The target is a HicB-like antitoxin of toxin-antitoxin system domain-containing protein from an unclassified Marinobacter.

Target sequence: MIYAVYIFLGNETTAYGAEIPDIPGCFAASDEWDDLPAHMLDAFRLSMEGTAEEPPAPSTISSLEARYDFQGGIWMLFNTESGELRQPTSDH

Starting binder: SLSEKEVLEALLEVAEELVEAGEDAEEVFEAVLAYAEENGFEESYYEIPIKALESVVRTSGGSRASASHLVTFLDFMKRKVERLQ

A model of the two together, with the target as the first chain:
């Protein structure tokens, strides 16, 4: 499945932080951007531990944006099967 | 009784003090959860934030969570809590 991810950008004193709003409590942090996808995949798998239930249906970024009406982050898409982060699709 | 905002502010305060004291991430998680339980805080208020803290502590790429990961999580949570009523 592909989920919207809110990514809190790091600085010299903080790491990158990432949350999947559709999966309550699914949060990951990484000092390095290149490691963030692997940490996100671990967080997703931890969130699914011990449940037989299917993962929640993904929401659109537009439906989630009001909940994150504070500065310091960007929206991306996370593929839970490939472990890839990508920018939301725009017309190419 | 305490509001959701007041509960989360109290838990954030505990977590920040422990991080500043140099406690490791697993000890911070356990202490915050114990504090919530000892004070009888409404579980529905902190259940998801606690799960997110556990996620940070346990998923730092197979290594122990660093202080920077905890600081990032706490800063993120503070911004969310500031927006509560």
């Amino acid at each position: 499945m592909i989920y919207a991810v809110y990514i809190f950008l790091g600085n010299e004193t903080t790491a990158y932080g990432a949350e999947i709003p559709d999966i309550p409590g699914c949060f990951a942090a990484s000092d390095e951007w290149d490691d963030l996808p692997a940490h996100m995949l671990d967080a997703f798998r931890l969130s699914m531990e011990g449940t037989a239930e299917e993962p929640p249906a993904p929401s659109t970024i537009s439906s989630l944006e009001a909940r994150y009406d504070f500065q310091g982050g960007i929206w991306m898409l996370f593929n839970t099967e490939s472990g890839e982060l990508r920018q939301p699709t725009s017309d190419h | 009784s305490l509001s959701e905002k007041e509960v989360l502010e109290a838990l954030l305060e505990v977590a920040e003090e422990l991080v500043e004291a140099g406690e490791d991430a697993e000890e911070v998680f356990e202490a915050v959860l114990a504090y919530a339980e000892e004070n009888g805080f409404e579980e529905s208020y902190y259940e998801i934030p606690i799960k997110a803290l556990e996620s940070v502590v346990r998923t730092s790429g197979g290594s122990r969570a660093s202080a920077s990961h905890l600081v990032t999580f706490l800063d993120f949570m503070k911004r969310k809590v500031e927006r509560l009523q």

All structures and binding effects described here were computed, not measured.

The first trial, V56I in the binder's third helix, was predicted to impair binding. Valine lay against the target's F27, and isoleucine did the same without finding another partner. The extra carbon may have been awkward to accommodate, but the contacts alone did not explain the loss.

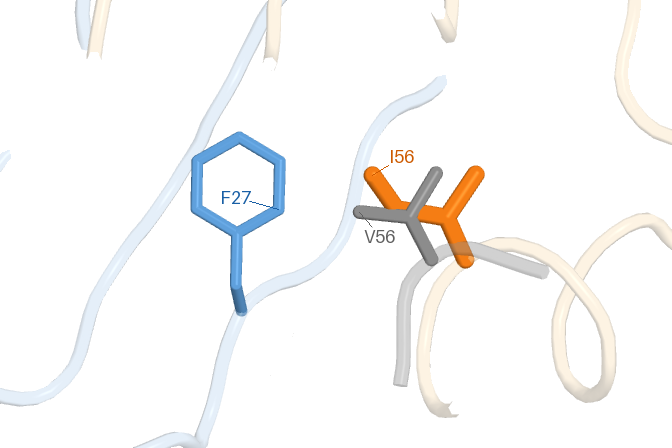
V56I beside target F27, with the old side chain in gray, the new one in orange and the target in blue. The close-ups each come from a single predicted structure, whose polar contacts are dashed; some don't hold up in repeat predictions, and the text doesn't count them.

With A52L in helix 3 and R83Y in helix 4, predicted binding was much weaker than for the starting design. Alanine had touched the target's G25, while leucine also reached E19, C26 and F27. Arginine had made a salt bridge and a backbone hydrogen bond with target D69 and rested against F70, whereas tyrosine merely leaned on D69. Crowding at 52, lost polar bonds at 83, or both could have been responsible.

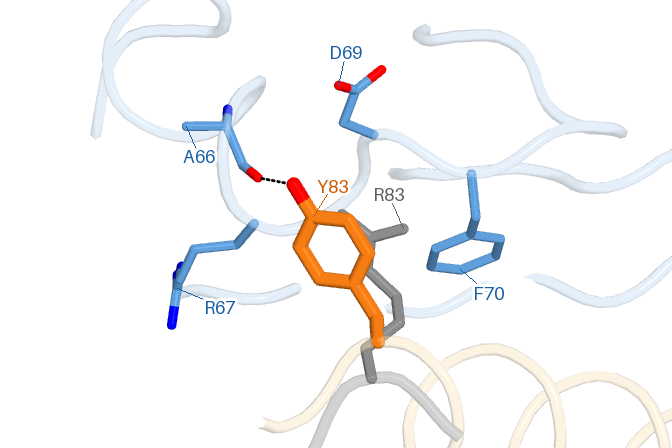
R83Y with target A66, R67, D69 and F70.

R83W alone was predicted to destabilize the complex. Tryptophan kept contact with the target's F70 but gave up every interaction with D69. In this pose, a large aromatic surface was apparently a poor substitute for a flexible cation that could pair with the aspartate.

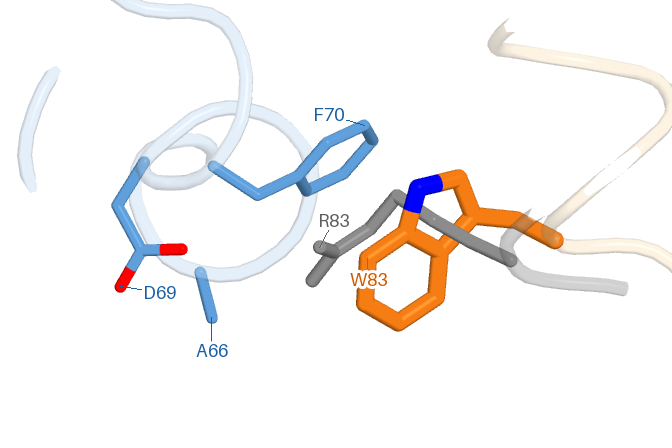
R83W with target A66, D69 and F70.

S60A, in the binder's loop between helices 3 and 4, left predicted binding about the same. Serine had only grazed the target's H39, and alanine had no consistent partner, so the hydroxyl seemed to contribute little. The starting design was kept.

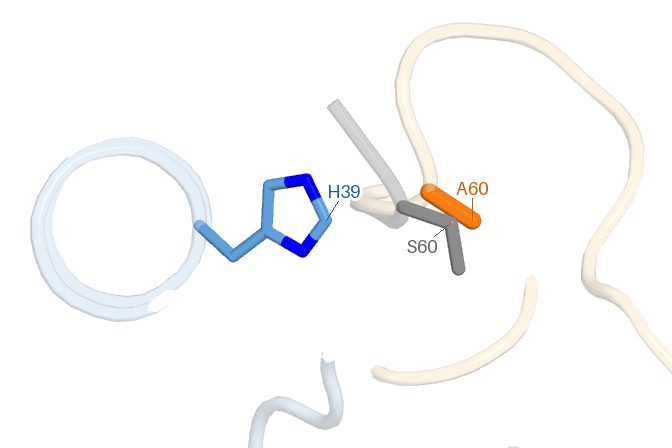
S60A near target H39.

After K80I in helix 4, the modelled interaction got far weaker. Lysine had formed a salt bridge with the target's E19 and lain against F70. Isoleucine is short, branched and unable to pair with a carboxylate, which might have made it a poor neighbor for E19. The variant could not be placed reliably on the target, so its contacts were unknown.

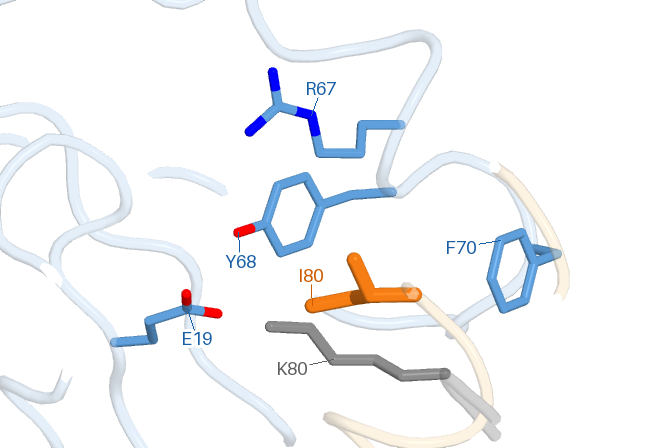
K80I with target E19, R67, Y68 and F70.

Combining A52L with S68M in helix 4 was predicted to impair binding severely. Alanine had sat against the target's G25, and serine had hydrogen-bonded to D31, a bond methionine is poorly equipped to make. No dependable binding geometry emerged. Both variants containing L52 had now fared badly, hinting at limited room there, although each carried a second edit.

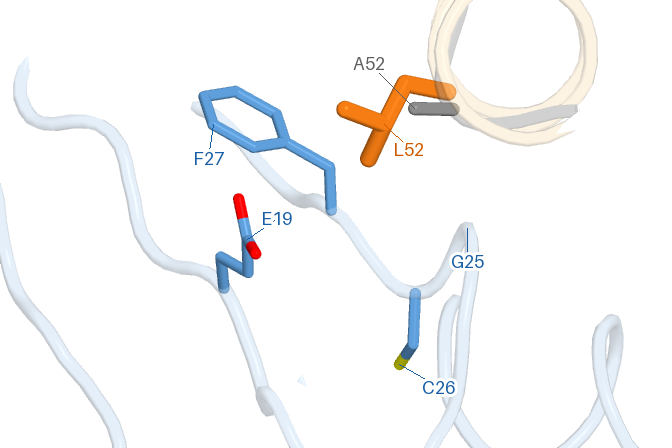
A52L overlaid on the earlier design's pose, with target E19, G25, C26 and F27.

T59V in helix 3 and F73K in helix 4 together made predicted binding much weaker. Threonine had rested on the target's D42 and A43, and phenylalanine on F27. Valine removed a hydroxyl, while lysine put a charge where two aromatic rings had met. Either could have hurt, and the arrangement of the complex was too uncertain to say more.

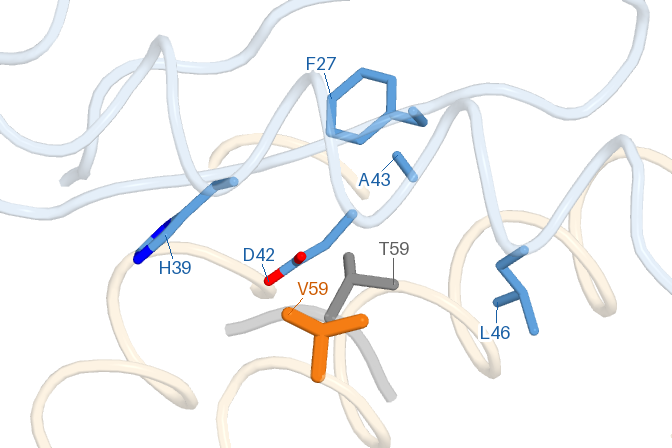
T59V overlaid on the earlier design's pose, with target F27, H39, D42, A43 and L46.

The charge reversal K80E was predicted to stabilize the complex, and this variant became the best design so far. It lost lysine's salt bridge to the target's E19 and its contact with F70, and left two negative charges near each other, so local chemistry did not explain the gain.

Helix 3 also settled differently. Binder A52 moved from target G25 to F27, binder E54 met L46, and binder T59 traded D42 and A43 for H39. The benefit may have come from this adjustment. Since glutamate did well without the salt bridge, losing that bond could not be the whole explanation for K80I.

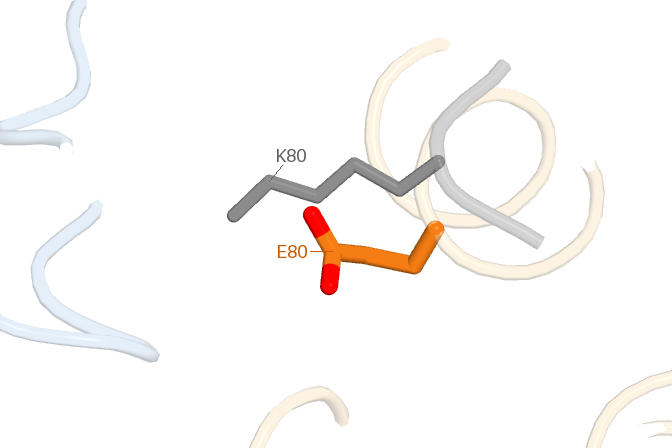
K80E, with the old binder overlaid on the new pose and no target residue close enough to be drawn.

On that background, I48D in helix 3 and V71A in helix 4 made predicted binding stronger, and both were carried forward. Isoleucine had touched the target's P24, and aspartate touched both P24 and G25. Alanine only brushed target T13 and T14, where valine had pressed against T14. Binder A52 also gained a backbone-to-backbone hydrogen bond with target G25. Smaller side chains may have let the helices sit closer to these loops, though neither edit was tested alone.

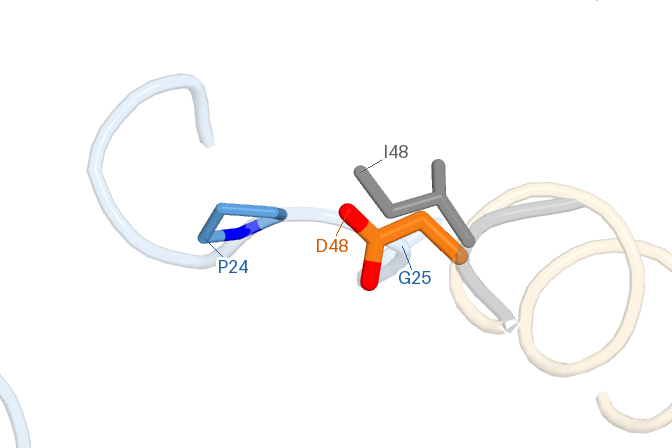
I48D with target P24 and G25.

A65V and F73I, both in helix 4, were predicted to destabilize the complex greatly relative to the best design so far. Alanine's faint contact with target D31 vanished with valine, while isoleucine met F27 more fully than phenylalanine now did. Elsewhere, binder K51 and E54 both lost target L46. Side chains that branch next to the backbone suit helices less well and may have disturbed the fit, outweighing any extra contact with F27.

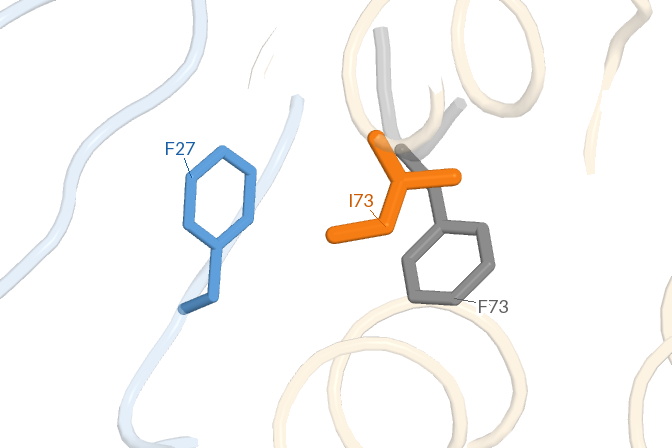
F73I beside target F27.

The modelled interaction got much weaker with T72E and E80Q in helix 4. Threonine had hydrogen-bonded to the backbone of target A15 and nestled against A15 and A29. Glutamate replaced these contacts with one to F27, and the binder shifted on the target. Glutamine at 80 removed the like-charge pairing with target E19 but found no lasting partner. Losing a small hydrogen-bonding residue against the target's strands was a plausible cause, although the edits were not separated.

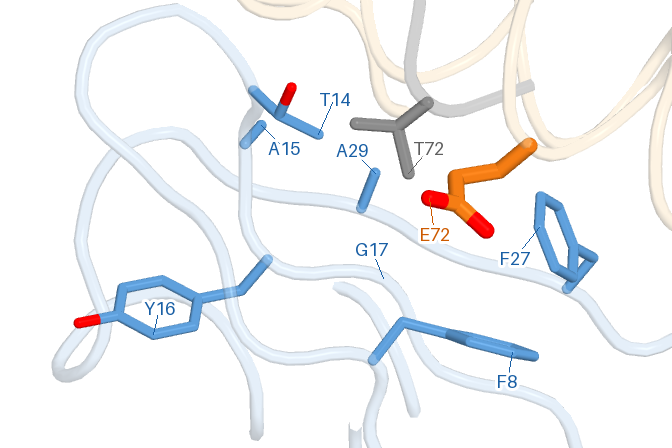
T72E with target F8, T14, A15, Y16, G17, F27 and A29.

D48N with K51N, both in helix 3, produced no appreciable change in predicted binding, and neither was kept. Asparagine at 48 touched the target's P24 and G25 just as aspartate had. At 51 it only skimmed G25 and L46, which the longer lysine had reached well. Meanwhile, binder H69 moved its hydrogen bond from the backbone of target D31 to that of A29. Neither charge appeared essential, at least when both were removed together.

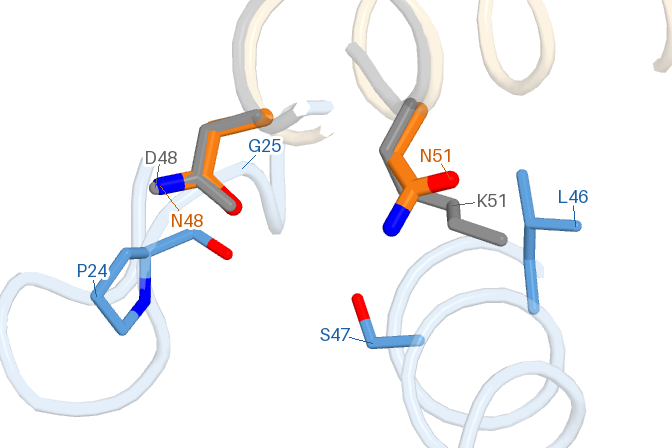
K51N and D48N with target P24, G25, L46 and S47.

Pairing A52E with R58L in helix 3 was predicted to impair binding sharply. Alanine had lain against the target's F27 while its backbone bonded to G25. Arginine had stretched along target L46 and formed a salt bridge with E49. The edits put a bulky charge in a close-fitting spot and removed the cation facing E49, but with no trustworthy model of the complex, their effects could not be told apart.

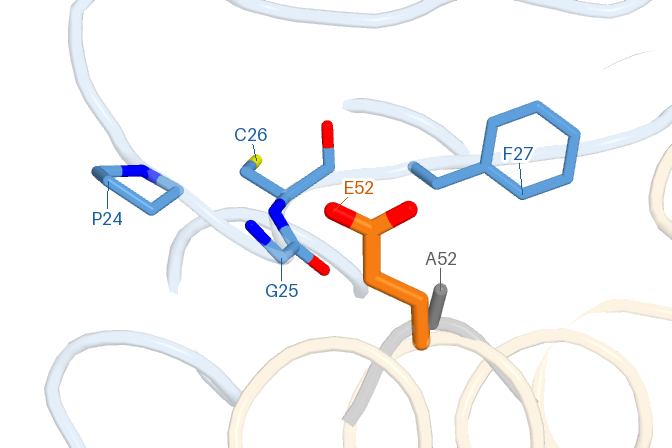
A52E overlaid on the earlier design's pose, with target P24, G25, C26 and F27.

Predicted binding was essentially unchanged by E54Q in helix 3 plus A71E in helix 4, so these were not carried forward. Glutamine lay against the target's L46 as glutamate had, consistent with a contact that depends on the side chain's carbons more than its charge. Glutamate at 71, like alanine, made only glancing contact with target T13 and T14. Binder R58 gained a salt bridge to target D42, while binder K51 lost L46.

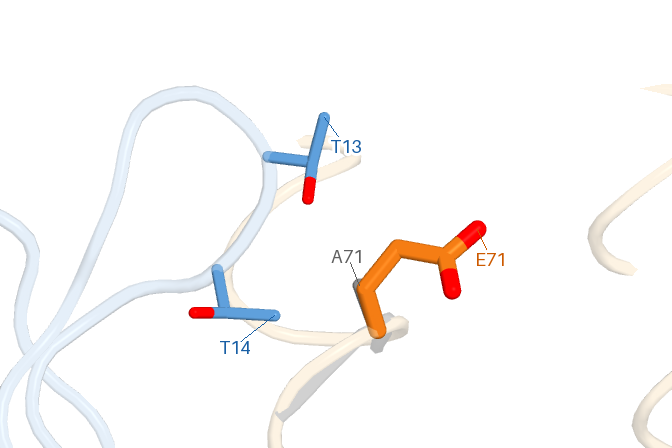
A71E with target T13 and T14.

V56M in helix 3 together with R79L in helix 4 gave weaker predicted binding. Methionine kept valine's contact with the target's F27 and extended to A29, and leucine took arginine's place against F8. However, binder D48 lost target G25, and binder K51 and E54 lost L46. As with V56I, a larger residue at 56 accompanied a setback, perhaps by nudging helix 3, though R79L could also have contributed.

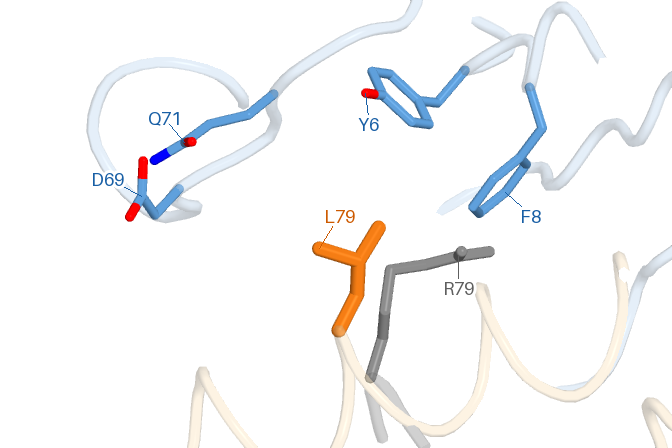
R79L with target Y6, F8, D69 and Q71.

A52E on its own was predicted to destabilize the complex severely. Once again, alanine's snug fit against the target's G25 and F27 gave way to a complex with no reliable geometry. This edit was thus sufficient for a large loss without R58L. Together with the leucine variants, it suggested that position 52 needed a small side chain for the two backbones to approach.

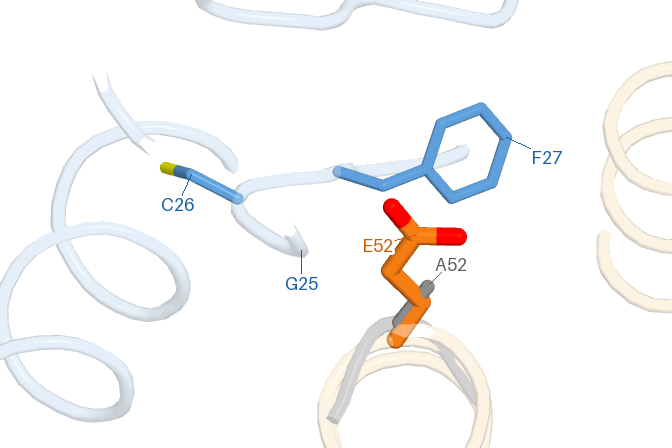
A52E overlaid on the earlier design's pose, with target G25, C26 and F27.

With R79M in helix 4, the modelled interaction stayed about as strong, and arginine was retained. It had touched the target's F8, whereas methionine spread across Y6, F8, Y68 and Q71. A flexible, nonpolar side chain is a reasonable match for such an aromatic patch, but the broader contact brought no net gain. The positive charge at 79 seemed dispensable in this design.

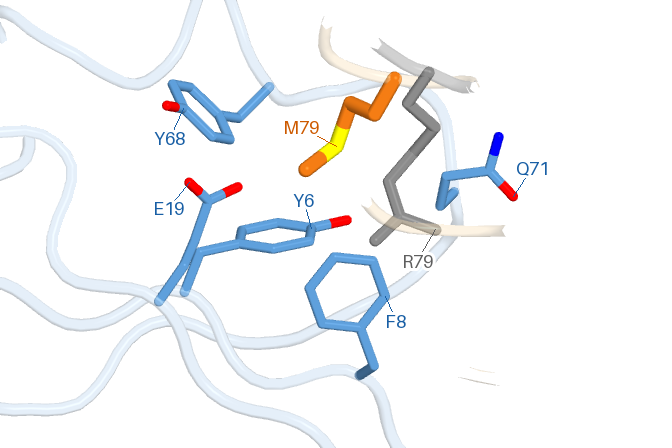
R79M with target Y6, F8, E19, Y68 and Q71.

T59Q in helix 3 and F76Y in helix 4 were predicted to improve binding, and both were kept. Threonine had simply touched the target's H39. The longer glutamine lay against A28 and H39 and hydrogen-bonded to the backbones of A29 and H39, linking a target strand and helix. Tyrosine kept phenylalanine's contacts with target E19 and F27.

Binder R58 also gained a salt bridge to target D42, and binder T72 reached G17 and F27, while binder H69 lost its hydrogen bond to the D31 backbone. Glutamine's new bonds offered the most evident explanation, but the gain belonged to the pair.

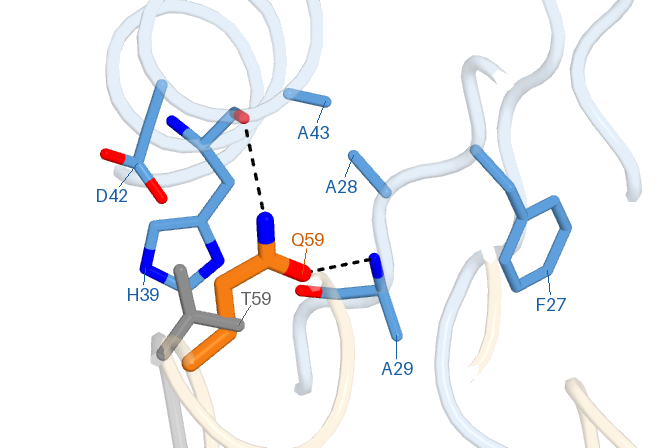
T59Q with target F27, A28, A29, H39, D42 and A43.

This variant was the best overall. It carried I48D, T59Q, V71A, F76Y and K80E, had a confidently modelled interface, and was predicted to bind far more strongly than the starting design.

Final binder: SLSEKEVLEALLEVAEELVEAGEDAEEVFEAVLAYAEENGFEESYYEDPIKALESVVRQSGGSRASASHLATFLDYMKREVERLQ

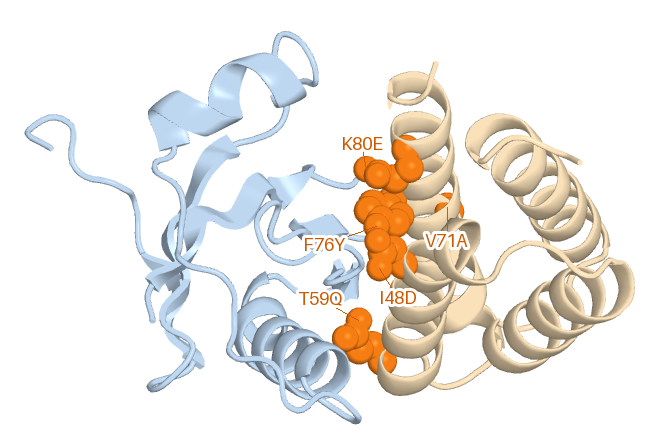
The final complex, with the target in pale blue, the binder in pale orange and the side chains that differ from the start as orange spheres.

For this target, the predictions favor a binder whose third and fourth helices fit closely around target F27 and the neighboring backbone. On the binder, that means alanine at 52, valine at 56 and an aromatic ring at 76. Small hydroxyl-bearing residues at binder 55, 68 and 72 supply hydrogen bonds to target F27, D31 and A15. Glutamine at binder 59, favored together with Y76, can reach the backbones of target A29 and H39.

Around this center, the favored design places binder R58 along target L46, with its charge between D42 and E49. Binder R79 and R83 both pair with target E19, which may help accommodate the glutamate preferred at binder 80. Binder positions 48, 51, 54, 60, 71 and 79 appeared more tolerant, although several were varied only in pairs.

The predictions argue against enlarging binder 52 or 56, and against isoleucine at 80 or, as tested in the starting design, aromatics at 83. Replacing binder T72 or F73 also looks risky, on the evidence of paired edits. Extra nonpolar contact was not enough by itself: the favored design combined a close fit with hydrogen bonds to the target's backbone.